User: The target is a LuxR-type helix-turn-helix domain protein from Pedobacter, and the binder is a nanobody. Both are numbered sequentially along the chain shown.
Target sequence: MMNEPKIKSALYTKMPAELRRVKIFSSRELEILRLLAEGLDSKQIGEVLYLSTLTVRKHRQNMQIRHRCSNTAALISFAFRSGFLT
Starting nanobody: QVQLQESGGGLVQAGGSLRLTCALSERASRFRSLGWFRQPPGKEREFVASLLVNRPFTHYTDSVKGRFTISRDNAENTLYLQMNSLKTEDTAVYYCAARESDSSSDPVEITYWGQGTQVTVSS

Structure prediction before any mutation:
Amino acid sequence: MMNEPKIKSALYTKMPAELRRVKIFSSRELEILRLLAEGLDSKQIGEVLYLSTLTVRKHRQNMQIRHRCSNTAALISFAFRSGFLT
Amino acid sequence: QVQLQESGGGLVQAGGSLRLTCALSERASRFRSLGWFRQPPGKEREFVASLLVNRPFTHYTDSVKGRFTISRDNAENTLYLQMNSLKTEDTAVYYCAARESDSSSDPVEITYWGQGTQVTVSS
Repeated sequence: MMNEPKIKSALYTKMPAELRRVKIFSSRELEILRLLAEGLDSKQIGEVLYLSTLTVRKHRQNMQIRHRCSNTAALISFAFRSGFLT
Repeated sequence: QVQLQESGGGLVQAGGSLRLTCALSERASRFRSLGWFRQPPGKEREFVASLLVNRPFTHYTDSVKGRFTISRDNAENTLYLQMNSLKTEDTAVYYCAARESDSSSDPVEITYWGQGTQVTVSS
């Protein structure tokens, strides 16, 4: 009885962080983040991905709002600290 | 008038290789980006690979990384796609694309497309 709660709790804590946060960034958002980390701006990312500059800026803004990052540097830092960028 | 002409498609067995060629009617320096897209049967056209003209930067969709290589030849005004280790899911019409960057004040983004070349990968 006492061991079952601890065993279930230990199984929860052993679950990989990636599984608990699978939808933190979409595939397109990760693609943009990787390109931002390469030093590209929104216009250049649009040139690489064949997206409008406005579309890229909207993706960046949406990520910043969702993750409560005040600017792009904070967003990139968050992505590195959280293991989405390496 | 900007014209893009793809060639090099065909029938190939899985695991094989093909090199696609895109002849540009204009100098590559007119464009900011050159790229390849593909349209699999019954699906929408999807991004494959691109390169920036004015810096050494290439980008690939995840499903082709390590198998496909985009390159160009300035002397012949030609874009290439080397496709190795081909899979049946690579079967598609492949399109060459060029993206113009207007240096004027208006940020108009214009994309030019070729007519397409069929790639069929059999098992």
How does the starting design sit?

Model: LuxR-type domains typically bind DNA. In the model, all three CDR loops meet the target's surface between Glu31 and Thr53. From CDR1, binder Arg32 forms a salt bridge with target Glu47, Ser33 hydrogen-bonds with Glu47 and Tyr50, and Gly35 offers a backbone hydrogen bond to Tyr50. From CDR2, Leu52 packs on target Glu47 and Val48, Phe57 fills a patch formed by Leu35, Glu38, Leu40 and Val48, and His59 reaches Glu31. From CDR3, Arg99 packs on target Tyr50, while Glu109 hydrogen-bonds with Thr53. Structures and outcomes here are all a prediction model's opinion of the interface; none was measured in a lab.

User: This starting design is the reference. Take the candidate with S101D and E109F, both in CDR3. Does predicted binding to the target drop?

Model: Yes, it is predicted to drop, so the reference stays. Asp101 gains a salt bridge with target Lys43, where Ser101 made only slight contact. Glu109, however, had hydrogen bonds to Thr53, and Phe109 just grazes Ser52 and Thr53. A likely reason is that phenylalanine's side chain cannot hydrogen-bond, and here it finds little to pack against.

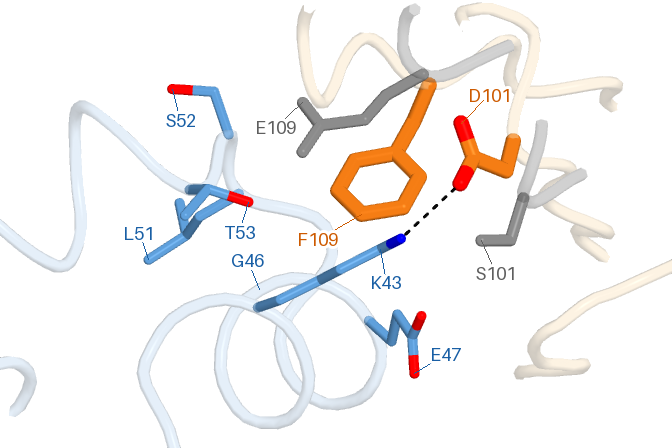
S101D and E109F near target Lys43, Glu47, Ser52 and Thr53, with old side chains gray, new ones orange and target residues blue. The close-ups each come from a single predicted structure, whose polar contacts are dashed; the description keeps to bonds found in a majority of the models.

User: Now L52H and F57S in CDR2, with T111K in CDR3. Is this candidate expected to attach better than the reference?

Model: No, it is expected to attach far less well, and the reference is kept. The model no longer places the complex with confidence, so there are no new contacts to read. Before, Leu52 and Phe57 covered target Val48 and its neighbours, and Thr111 packed on Tyr50. Serine is small and polar, so it probably cannot fill phenylalanine's greasy patch, though the three changes can't be separated.

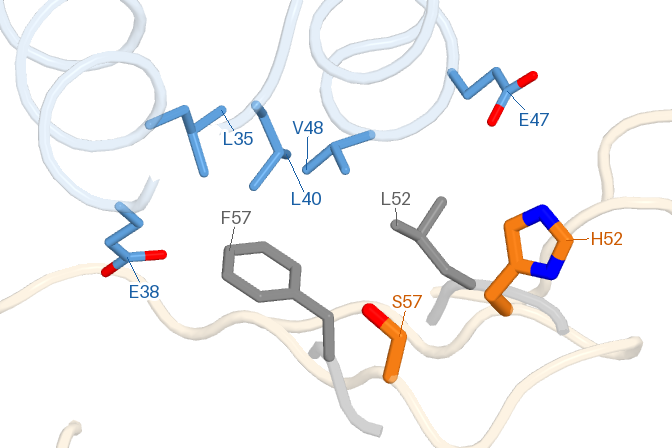
L52H and F57S beside target Leu35, Glu38, Leu40, Glu47 and Val48.

User: Do S33L in CDR1 and R99F in CDR3 impair the predicted binding?

Model: Yes, severely, by prediction; the reference is unchanged. Ser33 hydrogen-bonds with target Glu47 and Tyr50, and Arg99 packs on Tyr50 while bonding to the backbone of Leu51. Leucine and phenylalanine have no polar side-chain group to replace those bonds, which may be why the model loses a reliable placement.

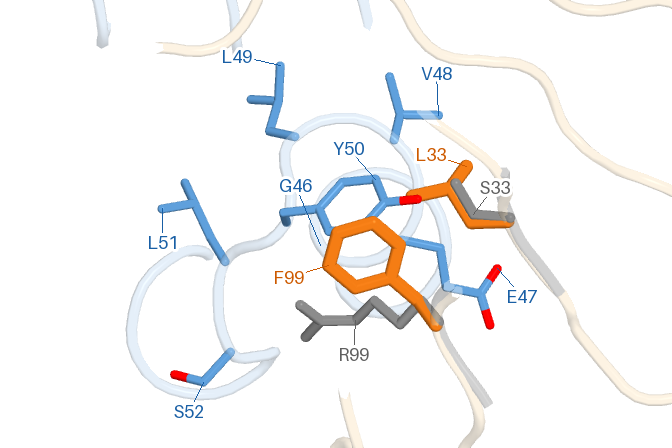
S33L and R99F laid onto the earlier design's pose, near target Glu47, Tyr50 and Leu51.

User: What do S33N, E109S and T111P together do to predicted affinity?

Model: They lower it sharply, and the reference stands. No trustworthy pose comes back. Asparagine can still hydrogen-bond, so lost polarity alone does not explain the result; its larger size beside target Glu47 and Tyr50 might matter. Ser109 also gives up the negative charge of Glu109, and Pro111 replaces a threonine that packed on Tyr50.

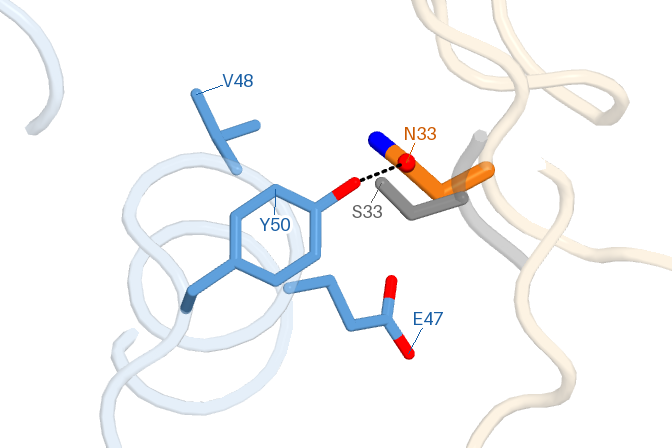
S33N beside target Glu47, Val48 and Tyr50.

User: Do L34I in CDR1 and L52D in CDR2 weaken or strengthen the predicted grip?

Model: They weaken it greatly, according to the model, so this candidate is set aside. Leu34 only brushes target Tyr50, but Leu52 packs on Glu47 and Val48. Aspartate would put a negative charge beside the negative Glu47, a plausible source of repulsion. The predicted arrangement is too uncertain to show what replaces the old contacts.

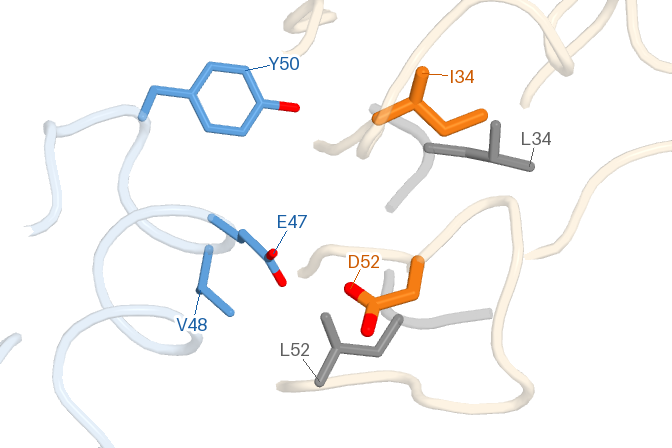
L34I and L52D near target Glu47, Val48 and Tyr50.

User: What happens to predicted affinity with S33H, R55K and E109D?

Model: It falls a long way, and the reference remains. R55K and E109D both keep their charge, although each side chain is shorter. S33H puts a bulky ring where a small serine bonded with target Glu47 and Tyr50, so crowding is a possible reason. With no dependable pose, that stays a guess.

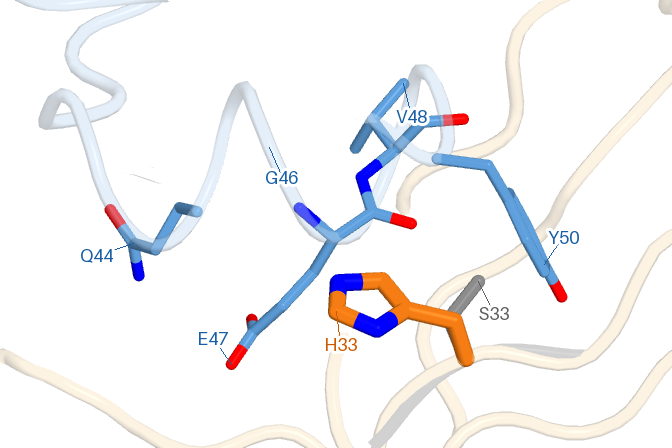
S33H laid onto the earlier design's pose, near target Gly46, Glu47 and Tyr50.

User: Next, S101T and P107Y, both in CDR3. Does predicted binding drop?

Model: No, it is predicted to climb, and this candidate becomes the reference. Pro107 had no lasting contact; Tyr107 packs on target Thr53, Leu54 and Arg57 and hydrogen-bonds with Arg57. Thr101 now packs on Lys43, and the unchanged Asp106 gains a salt bridge to that lysine. The added contacts probably help, but the two changes came together.

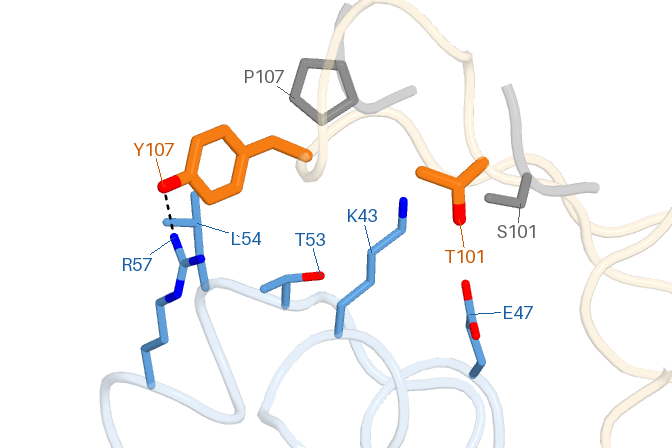
S101T and P107Y near target Lys43, Thr53, Leu54 and Arg57.

User: On that new reference, would L52T with D106P be expected to attach better?

Model: No, less well by prediction, so the reference holds. Thr52 still packs on target Glu47 and Val48. Pro106 has no charge, so the salt bridge to Lys43 goes. Elsewhere, Ser33 loses a hydrogen bond to Tyr50, Arg55 loses one to the backbone of Glu38, and Thr101 no longer packs on Lys43. These losses fit the lower ranking.

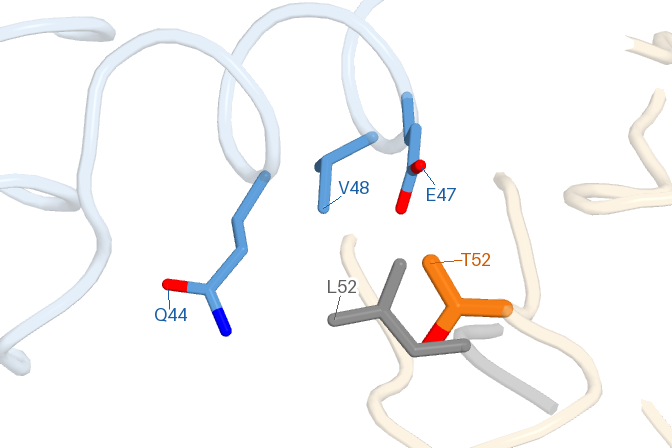
L52T beside target Gln44, Glu47 and Val48.

User: Do D106P, E109F and T111D, all in CDR3, impair predicted binding?

Model: No, the model expects improved binding, and this candidate takes over as the reference. The Asp106 salt bridge disappears, but Pro106 makes a backbone hydrogen bond to target Lys43. Phe109 gives up the bonds to Thr53 and packs on Lys43, Gly46, Glu47 and Ser52. That broader packing may explain why phenylalanine fares better here than beside S101D. Asp111 packs on Tyr50, as Thr111 did.

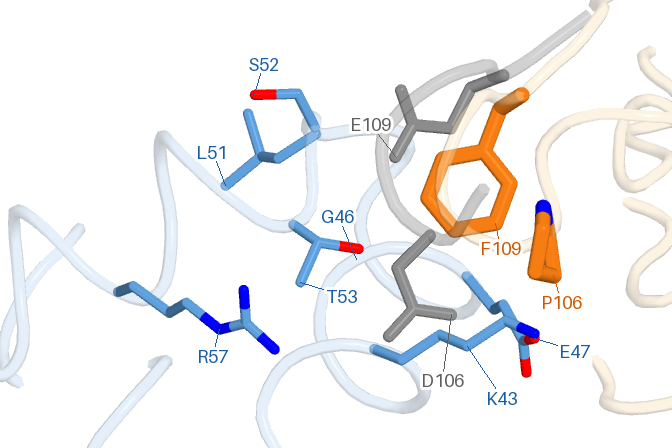
D106P and E109F near target Lys43, Gly46, Glu47, Ser52 and Thr53.

User: What do L34A, R55D and F57Y do to predicted affinity against this reference?

Model: They lower it heavily, and the reference stays. Tyr57 keeps an aromatic ring but adds a polar hydroxyl where Phe57 packed on target Leu35, Leu40 and Val48. Asp55 swaps a positive charge for a negative one close to Glu38, which could repel. No confident complex remains to show which change matters most.

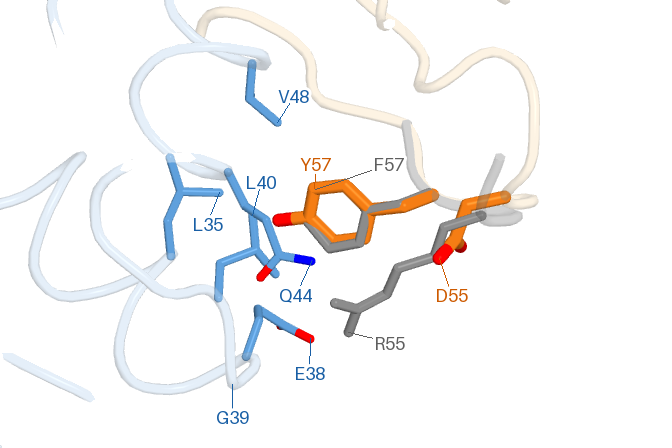
R55D and F57Y laid onto the earlier design's pose, near target Leu35, Glu38, Leu40 and Val48.

User: Do S33V and G35D in CDR1, with A97L in CDR3, strengthen or weaken the predicted grip?

Model: They weaken it badly in the model's view; nothing is carried forward. All three positions met target Tyr50, with Gly35 and Ala97 using backbone hydrogen bonds. Each new side chain is larger, so crowding around that tyrosine is a reasonable inference. Valine also lacks serine's hydrogen-bonding group.

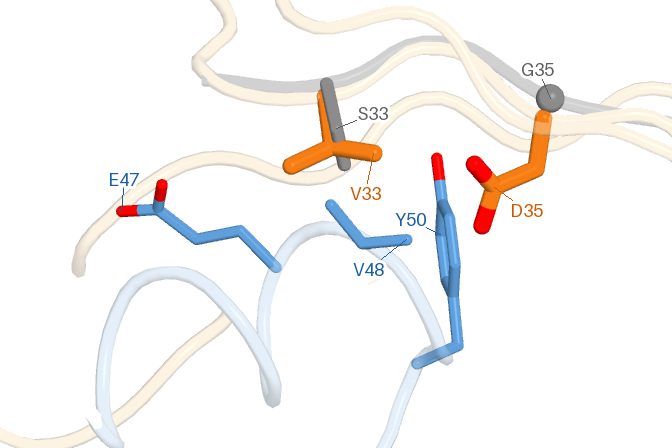
S33V and G35D laid onto the earlier design's pose, near target Glu47, Val48 and Tyr50.

User: What happens to predicted affinity with S50I in CDR2 and F109Y and D111V in CDR3?

Model: It falls steeply, and the reference is retained. Ser50's side chain hydrogen-bonds to the backbone of target Val48, which isoleucine cannot do. Tyr109 is still aromatic, and Val111 loses a charge beside Tyr50. The lost Ser50 bond is one likely contributor, but the complex is no longer placed clearly enough to test that.

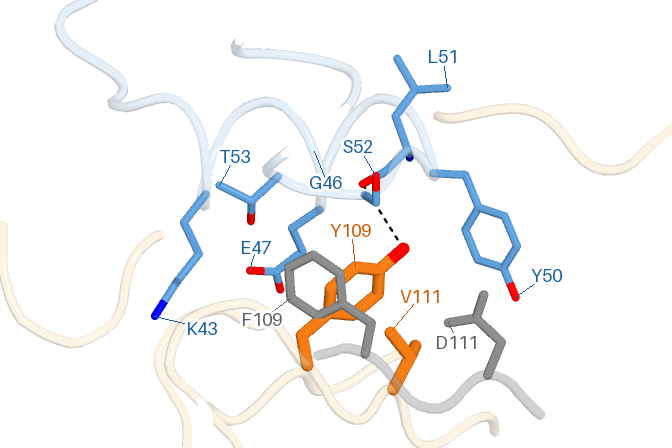
F109Y and D111V near target Lys43, Gly46, Glu47 and Tyr50.

User: Consider S33F, H59V and R99L, one in each CDR. Does predicted binding drop?

Model: Yes, by a large margin, so the reference is untouched. Ser33, His59 and Arg99 hydrogen-bond with target Glu47 and Tyr50, with Glu31, and with the backbones of Gly46 and Leu51, respectively. All three replacements are nonpolar and cannot make such side-chain bonds, which probably costs the model its firm placement.

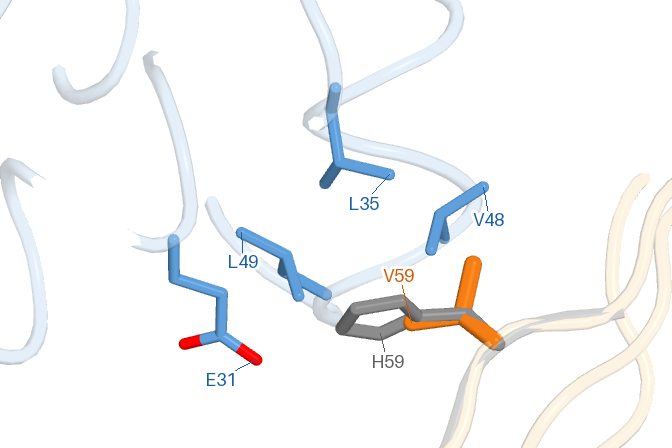
H59V laid onto the earlier design's pose, near target Glu31, Leu35 and Val48.

User: Would H59R in CDR2 with A98V in CDR3 be expected to attach better?

Model: No, much worse by prediction, and the reference remains. His59 bonds with target Glu31 and packs on Leu35 and Val48; Ala98 only skims Tyr50. Arginine could in principle still bond with Glu31, so the old contacts do not fully explain the loss. The pose itself is unreliable.

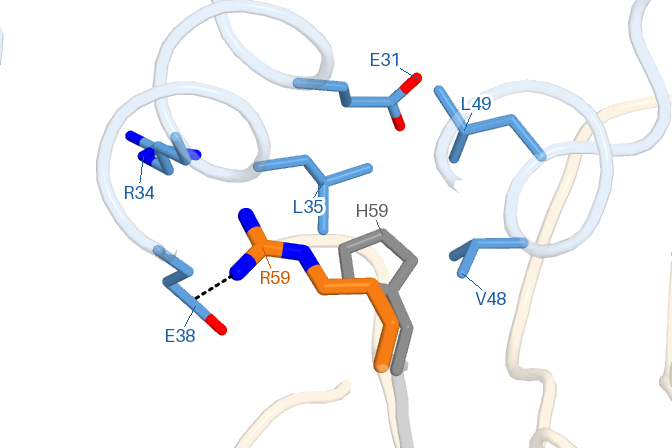
H59R near target Glu31, Arg34, Leu35 and Val48.

User: Do S50G in CDR2 and Y107W in CDR3 impair predicted binding?

Model: Yes, strongly, the model suggests; the reference stays put. Glycine has no side chain to keep Ser50's bond to the backbone of target Val48, and Trp107 loses Tyr107's packing on Thr53. His59 also loses its bond to Glu31. Binder Phe47 newly packs on Val48 and Leu49, evidently without making up the difference.

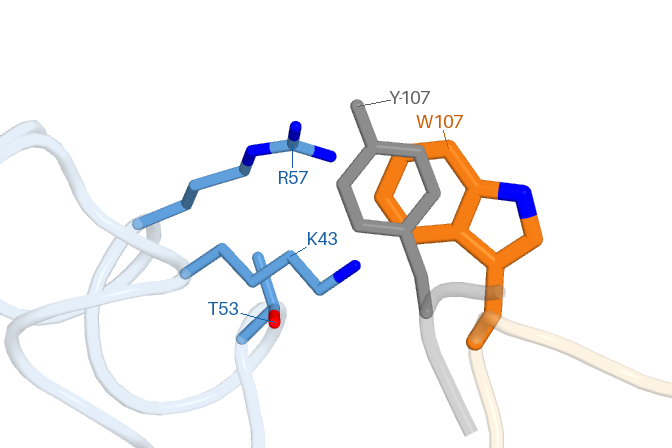
Y107W near target Lys43, Thr53 and Arg57.

User: What do L52F, A98G and T101N do to predicted affinity?

Model: They lower it markedly, and the reference is kept. Phe52 is still greasy, so lost polarity or added charge cannot be blamed there; its greater bulk beside target Glu47 and Val48 is one possibility. Ala98 and Thr101 made only light contact, with Tyr50 and Lys43. The model offers no settled pose to decide between them.

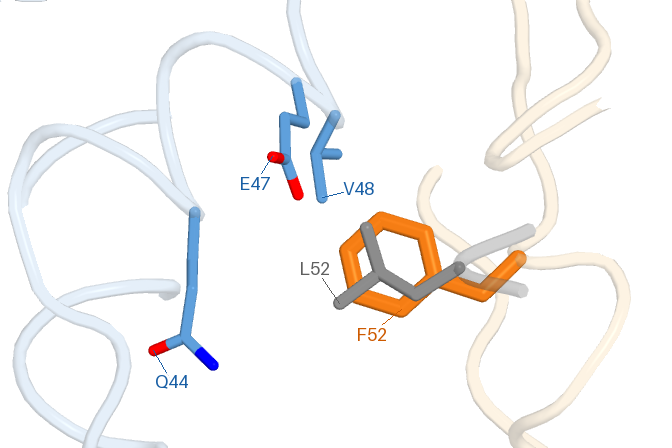
L52F beside target Gln44, Glu47 and Val48.

User: Do G35Y, T101W and D111W strengthen or weaken the predicted grip?

Model: They weaken it drastically, by prediction, so the reference survives. Three large aromatic side chains replace small or medium ones. Gly35 gives target Tyr50 a backbone hydrogen bond and Asp111 packs on the same residue, so added bulk there may disrupt the fit. Confidence in the complex is lost, leaving the individual effects unresolved.

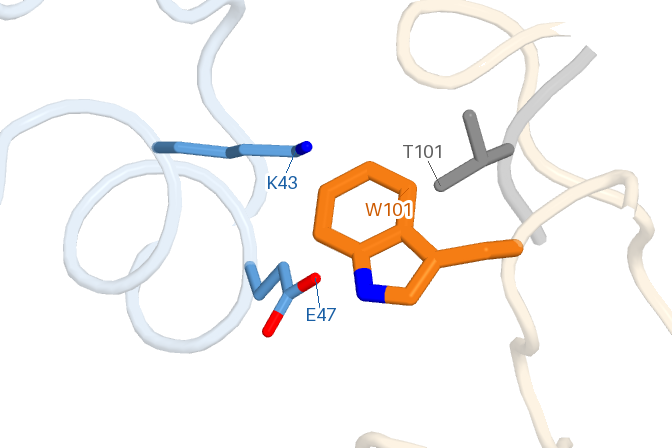
T101W near target Lys43 and Glu47.

User: What happens to predicted affinity with L52P, T101K and D111A?

Model: It falls, though the model still gives a readable, shifted pose; the reference stands. Pro52 loses the packing on target Glu47 and Val48, and Lys101 makes no lasting contact, perhaps because it shares a positive charge with Lys43. Ala111 still packs on Tyr50. Ser33 and Ser50 lose contacts too, while binder Phe37 and Phe47 gain packing on Leu49.

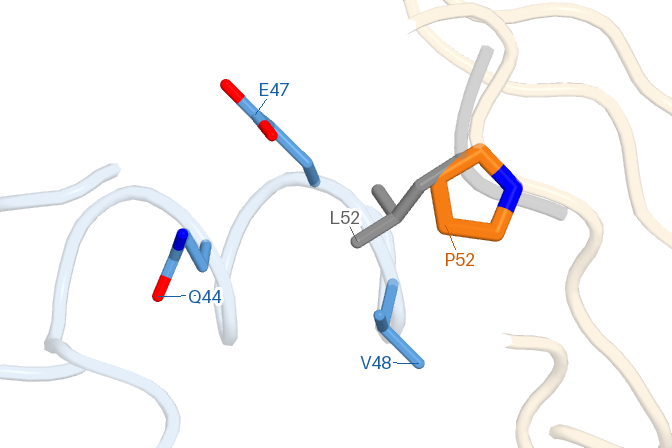
L52P near target Gln44, Glu47 and Val48.

User: Now S103P and Y107D, both in CDR3. Does predicted binding drop?

Model: No, it is predicted to climb, and this candidate becomes the reference. The contacts do not explain why. Residue 103 has no steady contact before or after, and Asp107 merely grazes target Thr53, where Tyr107 packed.

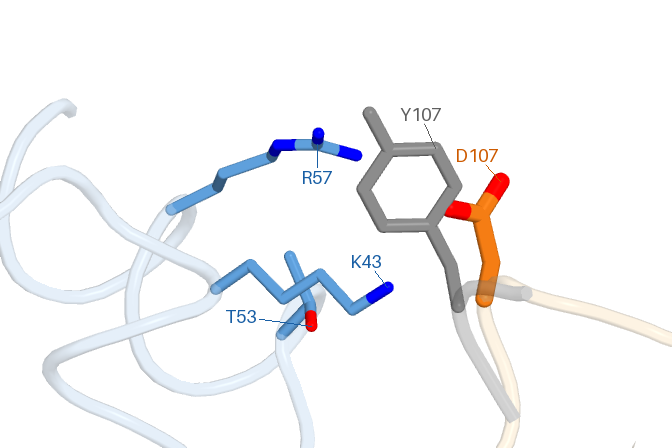
Y107D near target Lys43, Thr53 and Arg57.

User: Which design ends up as the best, and how does it compare with the start?

Model: The S103P and Y107D candidate is the overall best, predicted to be far better than the starting design. It carries S101T, S103P, D106P, P107D, E109F and T111D, all in CDR3, while the CDR1 and CDR2 contacts are largely those of the start.
Final nanobody: QVQLQESGGGLVQAGGSLRLTCALSERASRFRSLGWFRQPPGKEREFVASLLVNRPFTHYTDSVKGRFTISRDNAENTLYLQMNSLKTEDTAVYYCAARETDPSSPDVFIDYWGQGTQVTVSS

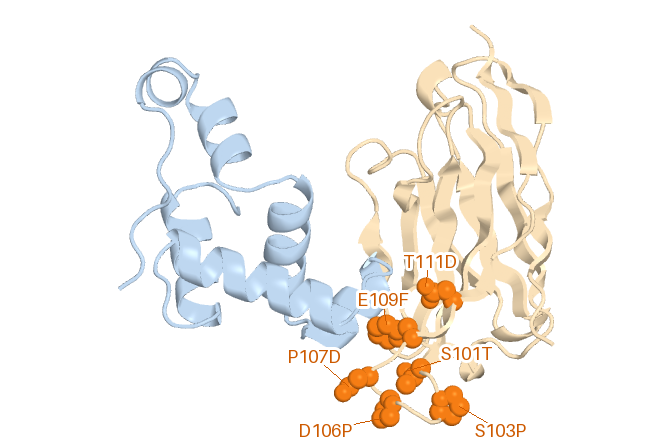
The whole final complex, with the target pale blue, the binder pale orange and the side chains that differ from the start as orange spheres.

User: What does this target want from a binder?

Model: The predictions favor keeping the CDR1 and CDR2 anchors and adjusting CDR3. At 33, they favor a small, hydrogen-bonding serine facing target Glu47 and Tyr50; all five larger replacements came with large drops. Arg32 supplies a positive charge for Glu47. Ser50 suits the backbone of Val48, Leu52 and Phe57 supply greasy packing around Val48, and His59 serves Glu31. Arg99 offers both packing on Tyr50 and hydrogen bonds.

In CDR3, a phenylalanine at 109 looks useful when it can pack across Lys43, Gly46, Glu47 and Ser52, but it also appeared in a weaker candidate. Proline at 106 is similarly dependent on its companions. Position 107 accepted tyrosine and then aspartate in improved candidates, so close packing there seems optional.

Best avoided are a negative charge at 52 beside Glu47, bulk at 33 or 35 near Tyr50, and loss of the polar side chain at 50. Every candidate combined changes, so these are leads to test one at a time, and whether any of these designs really binds remains unknown.